User: A phenylalanine flanked by two arginines sits in a loop at the edge of a site on protein ALP1-like, from Centruroides sculpturatus. I have a 63-residue minibinder for that site.

Target sequence: TVKEFNELRGCNSFPGVLGCIDGTHIPFTASKNEKVAHFNRKNFTSVILQAVCDAKLKFIDVFAGWPGSSNDARVFQRSPLYLKIKHNPEMISENYHLLGDSAYPLSKKLLTPYRDNGHLNNIKKYYNKTLSSTRIVIEQAFGQLFGRFRRLKHLHMFRRDLIPEVIITGCVLHNLCILYNDIPPDACAINGNLQNSSQNFGEEYQDGISKREEIANKLYANHNG

Starting binder: MNREELREHLDRLERMYDSPEVRDLIRWARKQVEKAENPEQYKRIEYYSKVLERLVLKLAAHQ

Predicted complex (target, then binder):
Amino acid sequence: TVKEFNELRGCNSFPGVLGCIDGTHIPFTASKNEKVAHFNRKNFTSVILQAVCDAKLKFIDVFAGWPGSSNDARVFQRSPLYLKIKHNPEMISENYHLLGDSAYPLSKKLLTPYRDNGHLNNIKKYYNKTLSSTRIVIEQAFGQLFGRFRRLKHLHMFRRDLIPEVIITGCVLHNLCILYNDIPPDACAINGNLQNSSQNFGEEYQDGISKREEIANKLYANHNG
Amino acid sequence: MNREELREHLDRLERMYDSPEVRDLIRWARKQVEKAENPEQYKRIEYYSKVLERLVLKLAAHQ
Repeated sequence: TVKEFNELRGCNSFPGVLGCIDGTHIPFTASKNEKVAHFNRKNFTSVILQAVCDAKLKFIDVFAGWPGSSNDARVFQRSPLYLKIKHNPEMISENYHLLGDSAYPLSKKLLTPYRDNGHLNNIKKYYNKTLSSTRIVIEQAFGQLFGRFRRLKHLHMFRRDLIPEVIITGCVLHNLCILYNDIPPDACAINGNLQNSSQNFGEEYQDGISKREEIANKLYANHNG
Repeated sequence: MNREELREHLDRLERMYDSPEVRDLIRWARKQVEKAENPEQYKRIEYYSKVLERLVLKLAAHQ
């Protein structure tokens, strides 16, 4: 996985990437279910699909079904992935990490962009650019998923508790297509970013800051070398 | 499985649990059946149908 990410960008690639994480909304409409039609004054109802993909666009972790009102940090912190990492920190060695957008909590295991206050120096700007460029893979993976299985963009199910099963099956079929090199004709571009603030404090955050700074300096040195 | 056996299998799955979402997944699989030209492709579609069968059985059990 890390080797595949390195091949993506050569010597200017983001080092140590095991996968890219993101969340996306899966809208649904209850057909005869009065709950949504009865009192939904919001724009739409949805469930969250959180996924991690590798450089070949294969989903290596999926977590589906949390309410669409949830932010990415909350979904992540309640996910089996988070619990596995927390209880088995050695499963991701010190030199490796996931990449997330600014909605995710920064740590040694999950690197995120610097917050743009209008005053980022060139080192931080290049880090953010490289991170964003690398994270295109998760957007492409979602695009292929929805391009191959268009109904996943507009679920119309009577049994809301069964929606995650349909979403996960779509992800499994997508992975099989990747394994067999059965690429869909066109992938749908989607805006998968959910902009919410995350809680960034504590020892994990401080360790994340240190690792992020080290990588940012390394990336910039390679860029100028 | 050959093309006709795969068609019959997918037809059975659709009868077991009827929803627009399951129909869309099965329709995708049917397109793969009609495009298949060699035994390797039939084998791949057989795996797709087994994944769909697991989904359908789970959904039907919760009716």

How do the two fit together?

Expert: Every structure and binding effect here is inferred by computation, and none is observed in an experiment. The binder's second helix runs past that phenylalanine, target F149, and the loop carrying R151 and H156. Its third helix lies along a target helix that presents nonpolar side chains such as L162, V166 and L173, with the acidic E165 near one end and Y180 and D182 at the other.

User: With the starting design as the current lead, what does K58→P do?

Expert: Binder K58, on the third helix, lies against target E165 and forms a salt bridge with it. The edit is predicted to destabilize the complex severely. No reliable binding arrangement emerges, so there are no new contacts to describe. Proline removes the charge, and it also lacks the backbone NH that a helix needs for hydrogen bonding. A distorted helix is a likely cause, but this design cannot separate that from the lost salt bridge.

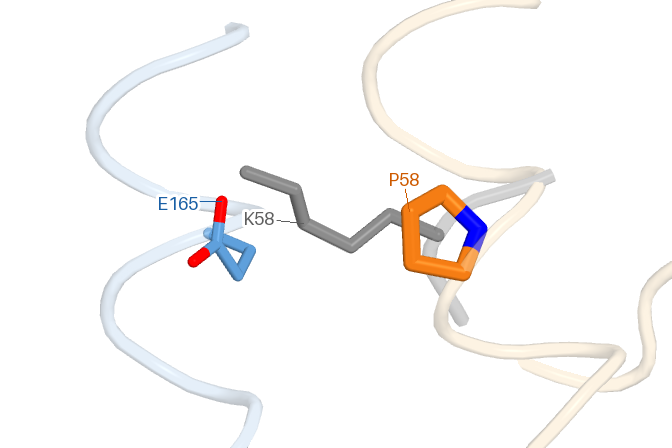
K58→P, overlaid on the earlier pose near target E165, with the old side chain gray, the new one orange and target residues blue. In every panel, a dashed line is a polar contact in that particular model; the discussion ignores those that don't recur across predictions.

User: What about L59→V, next door?

Expert: Binder L59 rests on target L162. With valine, the modelled interaction is essentially unchanged. The shorter side chain still reaches L162, which probably explains the tolerance, although binder D24 loses its hydrogen bond to the backbone of target R151. The current lead keeps leucine.

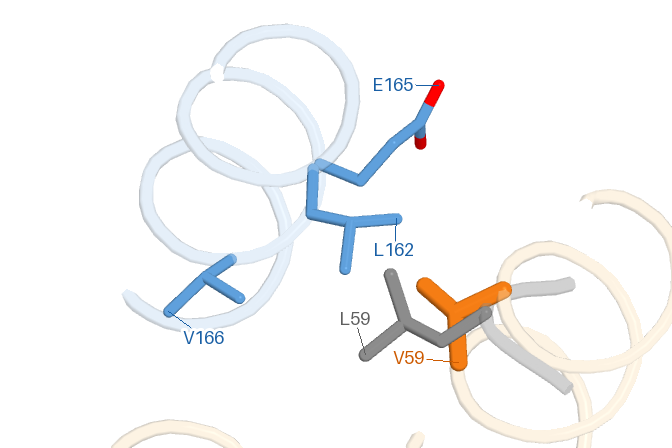
L59→V beside target L162, E165 and V166.

User: How does Y48→M fare?

Expert: Binder Y48, also on the third helix, lies across target L173, L176 and Y180 and hydrogen-bonds to D182. The predicted effect is neutral. Methionine keeps all three packing partners but gives up the hydrogen bond, and binder W28 loses touch with target R148. This suggests that covering the nonpolar patch matters more than the tyrosine hydroxyl does. The edit is not carried forward.

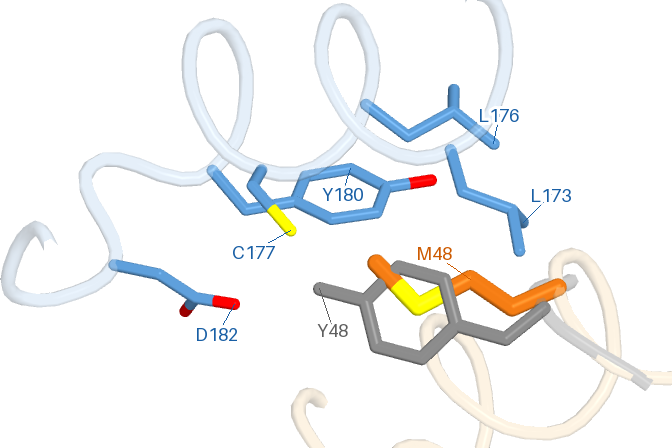
Y48→M among target L173, L176, Y180 and D182.

User: And Y48→W?

Expert: This replaces the same tyrosine, with its three packing partners and its bond to target D182. The design is a far poorer predicted binder, and its placement on the target is too uncertain to read. Since the flexible methionine is tolerated, the likely problem is shape: a broad, rigid double ring may not fit the available space. Tyrosine stays.

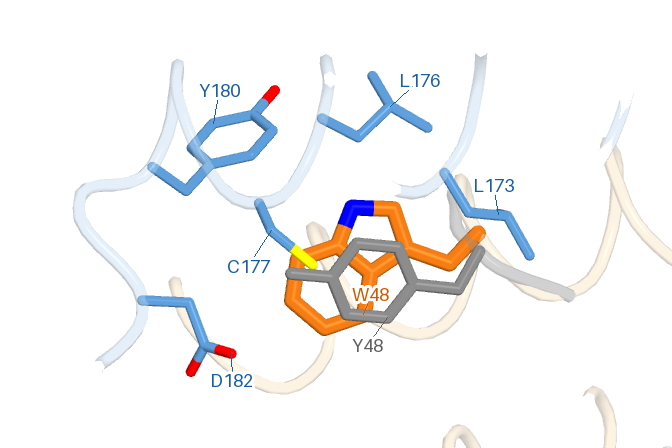
Y48→W with target L173, L176, Y180 and D182.

User: On the second helix, what happens with L25→N?

Expert: Binder L25 sits against the ring of target F149. The modelled interaction gets much weaker, and no dependable docked structure results. Asparagine is close to leucine in size, but its amide needs hydrogen-bond partners that a phenyl ring supplies poorly. Burying it there probably costs more than it returns, so the current lead retains L25.

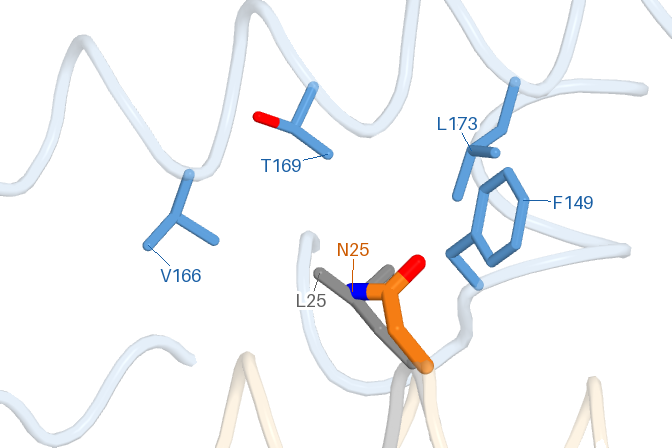
L25→N, superimposed on the earlier pose, with target F149, V166, T169 and L173.

User: What does L52→R do?

Expert: Binder L52, on the third helix, only grazes target T169 and L173. The predicted effect is strongly negative, with no trustworthy model of the complex. Such light contacts do not explain so large a loss. Arginine may force a long, charged side chain into a nonpolar space, or disturb the packing between the binder's own helices. The edit is dropped.

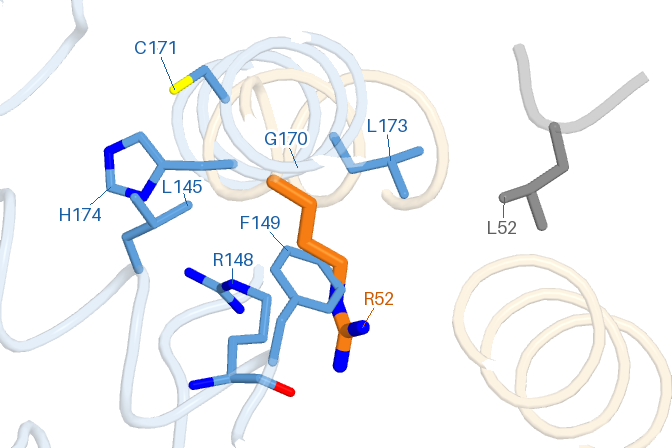
L52→R, overlaid on the earlier pose, with target residues including R148, F149 and L173.

User: How about E21→Q?

Expert: Binder E21, on the second helix, touches target R151, L155, H156 and M157, and accepts hydrogen bonds from the backbone of the last two. The design is neither a better nor a poorer predicted binder. Glutamine keeps only the L155 contact, and binder D24 loses its bond to the R151 backbone. Glutamate's many contacts therefore seem to contribute little overall, perhaps because bonds to a loop largely replace bonds to water. The current lead is unchanged.

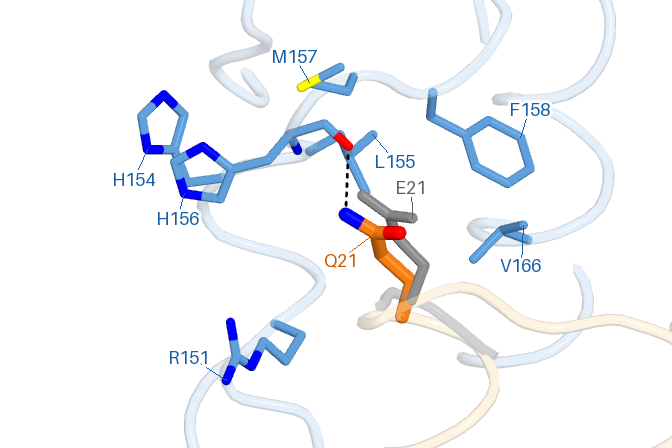
E21→Q beside target R151, L155, H156 and M157.

User: And reversing the charge with E21→R?

Expert: The starting point is again the glutamate that bonds to the backbone of target H156 and M157. Arginine is predicted to destabilize the complex greatly. It reaches a different spot, contacting target L155, F158 and V166 and hydrogen-bonding to the backbone of target P27. Meanwhile, binder R27 ends up near target R151, pairing two positive charges. Because neutral glutamine is tolerated, the likely trouble is arginine's length and charge in an already basic region. It is not kept.

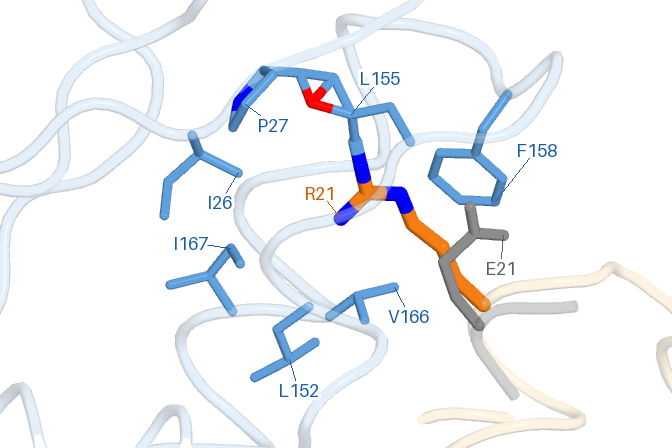
E21→R with target P27, L155, F158 and V166.

User: What comes of W28→F?

Expert: Binder W28, on the second helix, is in contact with target R148, F149, L173 and C177. The modelled interaction gets stronger. Phenylalanine holds on to R148, F149 and C177, and although it no longer reaches L173, binder L25 now meets both T169 and L173. The smaller ring plausibly lets the helix settle more snugly while keeping an aromatic partner for F149. This design becomes the current lead.

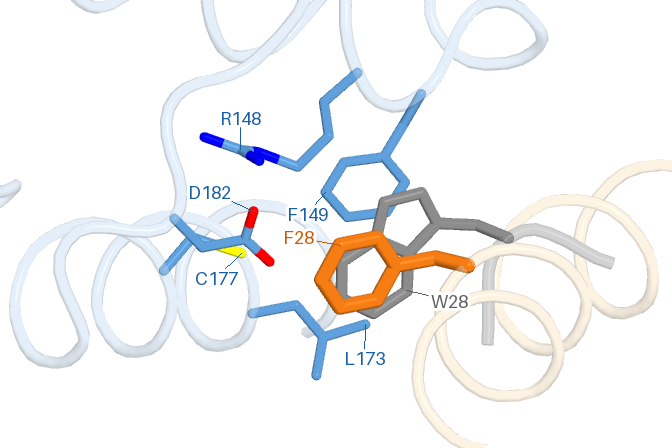
W28→F among target R148, F149, L173 and C177.

User: With F28 in place, what does Y47→E do?

Expert: Binder Y47, on the third helix, leans on target L176. The edit makes a better predicted binder. Glutamate leaves L176 and instead lies against target Y180 and hydrogen-bonds to it. A carboxylate is a good acceptor for a tyrosine hydroxyl, and at the rim of the interface it can probably stay partly in water. The current lead now carries F28 and E47.

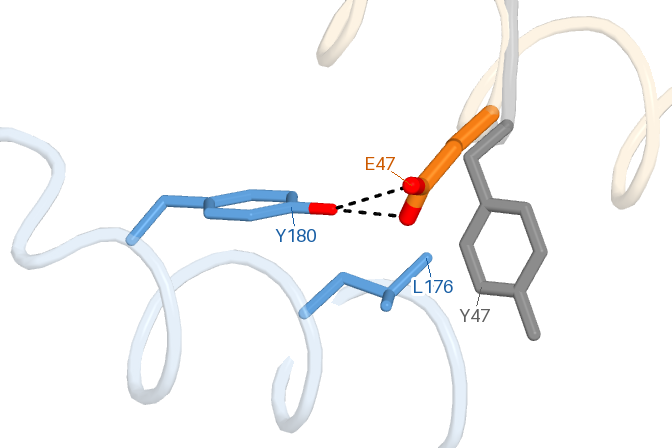
Y47→E beside target L176 and Y180.

User: And Q32→K on that design?

Expert: Binder Q32, one helical turn beyond F28, makes only faint contact with target D182. The predicted effect is positive. Lysine forms a salt bridge with D182, though it also comes near the positive target R148. Binder R44 gives up its own salt bridge to D182, and F28 gains a contact with target L173 as binder L52 loses one. With so many trades the cause is uncertain, but lysine may be the better-placed partner for D182. K32 joins F28 and E47 in the current lead.

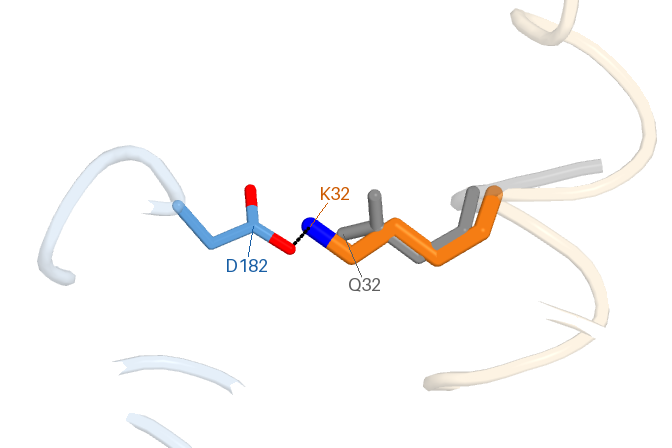
Q32→K with target D182.

User: What happens with Y48→Q?

Expert: In the current lead, binder Y48 still covers target L173, L176 and Y180 and bonds to D182. The modelled interaction becomes far weaker. Glutamine touches L173 and L176 but loses both Y180 and the hydrogen bond. Elsewhere, binder E47 picks up target L176, and binder K32 is no longer close to target R148. Methionine also lacks the bond to D182 and is tolerated, albeit in the starting design, so the likelier causes are the lost Y180 contact and a polar amide against two leucines. Y48 remains.

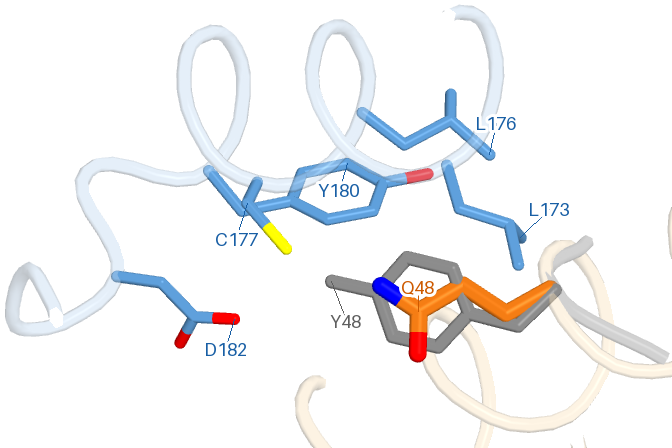
Y48→Q among target L173, L176, Y180 and D182.

User: How does D24→E turn out?

Expert: Binder D24, on the second helix, lies against target R151 and hydrogen-bonds to its backbone. The predicted effect is negligible. The longer glutamate contacts F149, R150 and R151 and bonds to the backbone of both arginines, while binder E21 loses its packing against target H156. The extra contacts may be offset by that loss and by the cost of fixing a more flexible side chain. The current lead keeps aspartate.

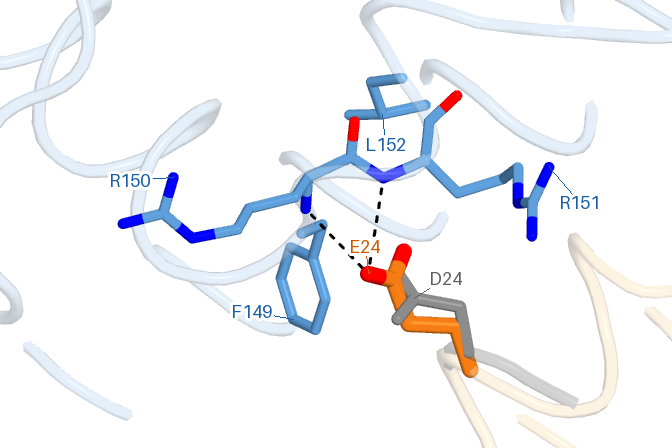
D24→E beside target F149, R150 and R151.

User: What about E21→S?

Expert: In the current lead, binder E21 touches target R151, L155, H156 and M157, with a hydrogen bond to the H156 backbone. Serine leaves the modelled interaction about as strong as before. It keeps that bond and sheds the packing, and binder K32 is no longer near target R148. Together with the glutamine design, this suggests that a small or medium polar residue is enough here. The edit is not adopted.

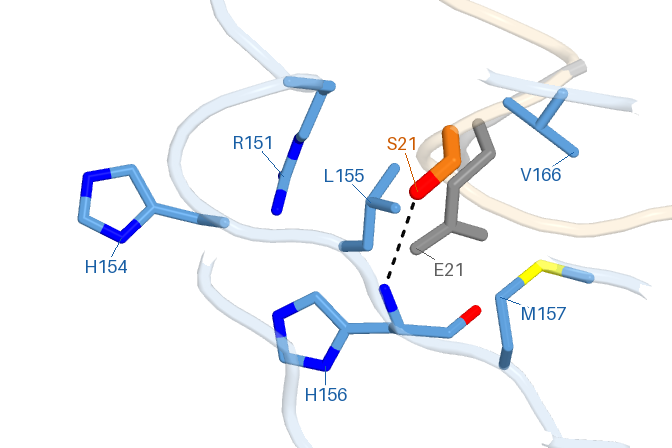
E21→S with target R151, L155, H156 and M157.

User: And K32→R?

Expert: Binder K32 pairs with target D182 while sitting close to target R148. The edit is predicted neither to stabilize nor to destabilize the complex appreciably. Arginine keeps the salt bridge, adds some packing against D182 and stays near R148. The positive charge seems to be what counts, whichever side chain delivers it. Lysine stays.

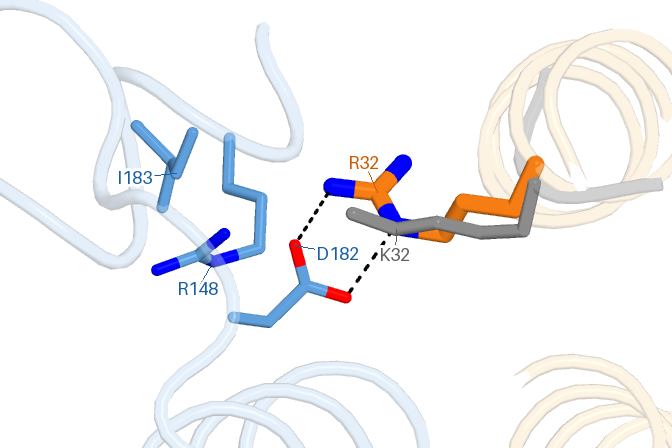
K32→R near target R148 and D182.

User: What does L55→I do?

Expert: Binder L55, on the third helix, nestles against target E165, V166 and T169. The design is a much poorer predicted binder. Isoleucine keeps E165 and T169 but misses V166, and binder K32 again loses its proximity to target R148. The two side chains have the same atoms, but isoleucine branches closer to the backbone, which probably fills this spot less well and suits a helix less. One missing contact may not explain the whole loss. The edit is left out.

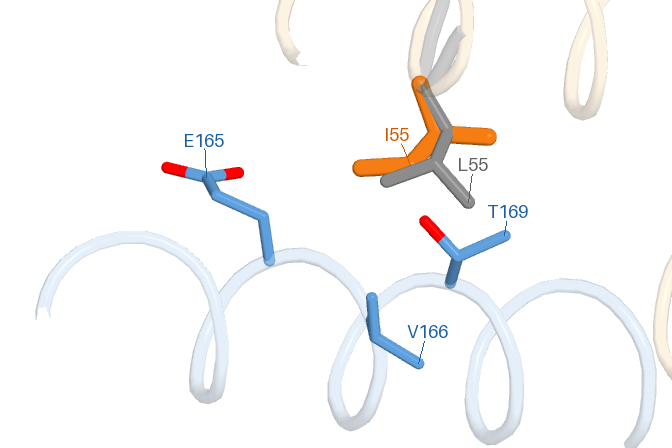
L55→I against target E165, V166 and T169.

User: Which design is best overall?

Expert: It is the current lead, carrying W28→F, Y47→E and Q32→K. It is a far better predicted binder than the starting design, and its interface is modelled with confidence.

Final binder: MNREELREHLDRLERMYDSPEVRDLIRFARKKVEKAENPEQYKRIEEYSKVLERLVLKLAAHQ

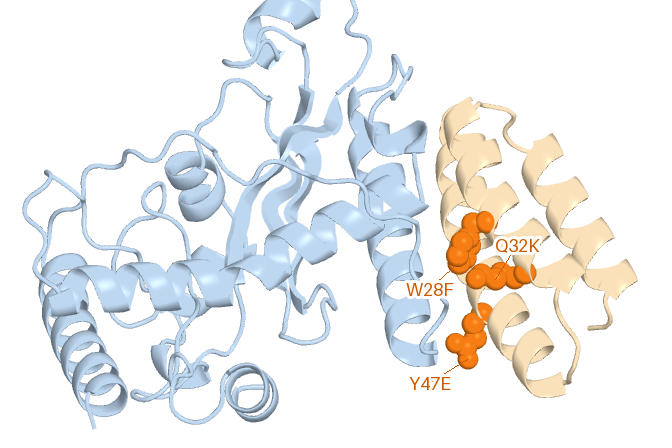
The whole final complex, with the target pale blue, the binder pale orange and the side chains that differ from the start as orange spheres.

User: So what does this target want from a binder?

Expert: The predictions favor a closely fitted nonpolar center. That means leucine at binder position 25 against target F149, phenylalanine rather than tryptophan at 28, tyrosine or methionine at 48 to cover target L173, L176 and Y180, and leucine at 55 to reach target V166.

At the rim, they favor glutamate at binder position 47 for target Y180 and lysine or arginine at 32 for target D182. Other positions are more forgiving: 21 accepts glutamate, glutamine or serine, 24 accepts either acid, and 59 accepts leucine or valine.

The things to avoid, on these predictions, are polar amides at 25 and 48, tryptophan at 48, isoleucine at 55, arginine at 21 or 52, and proline within the helix at 58.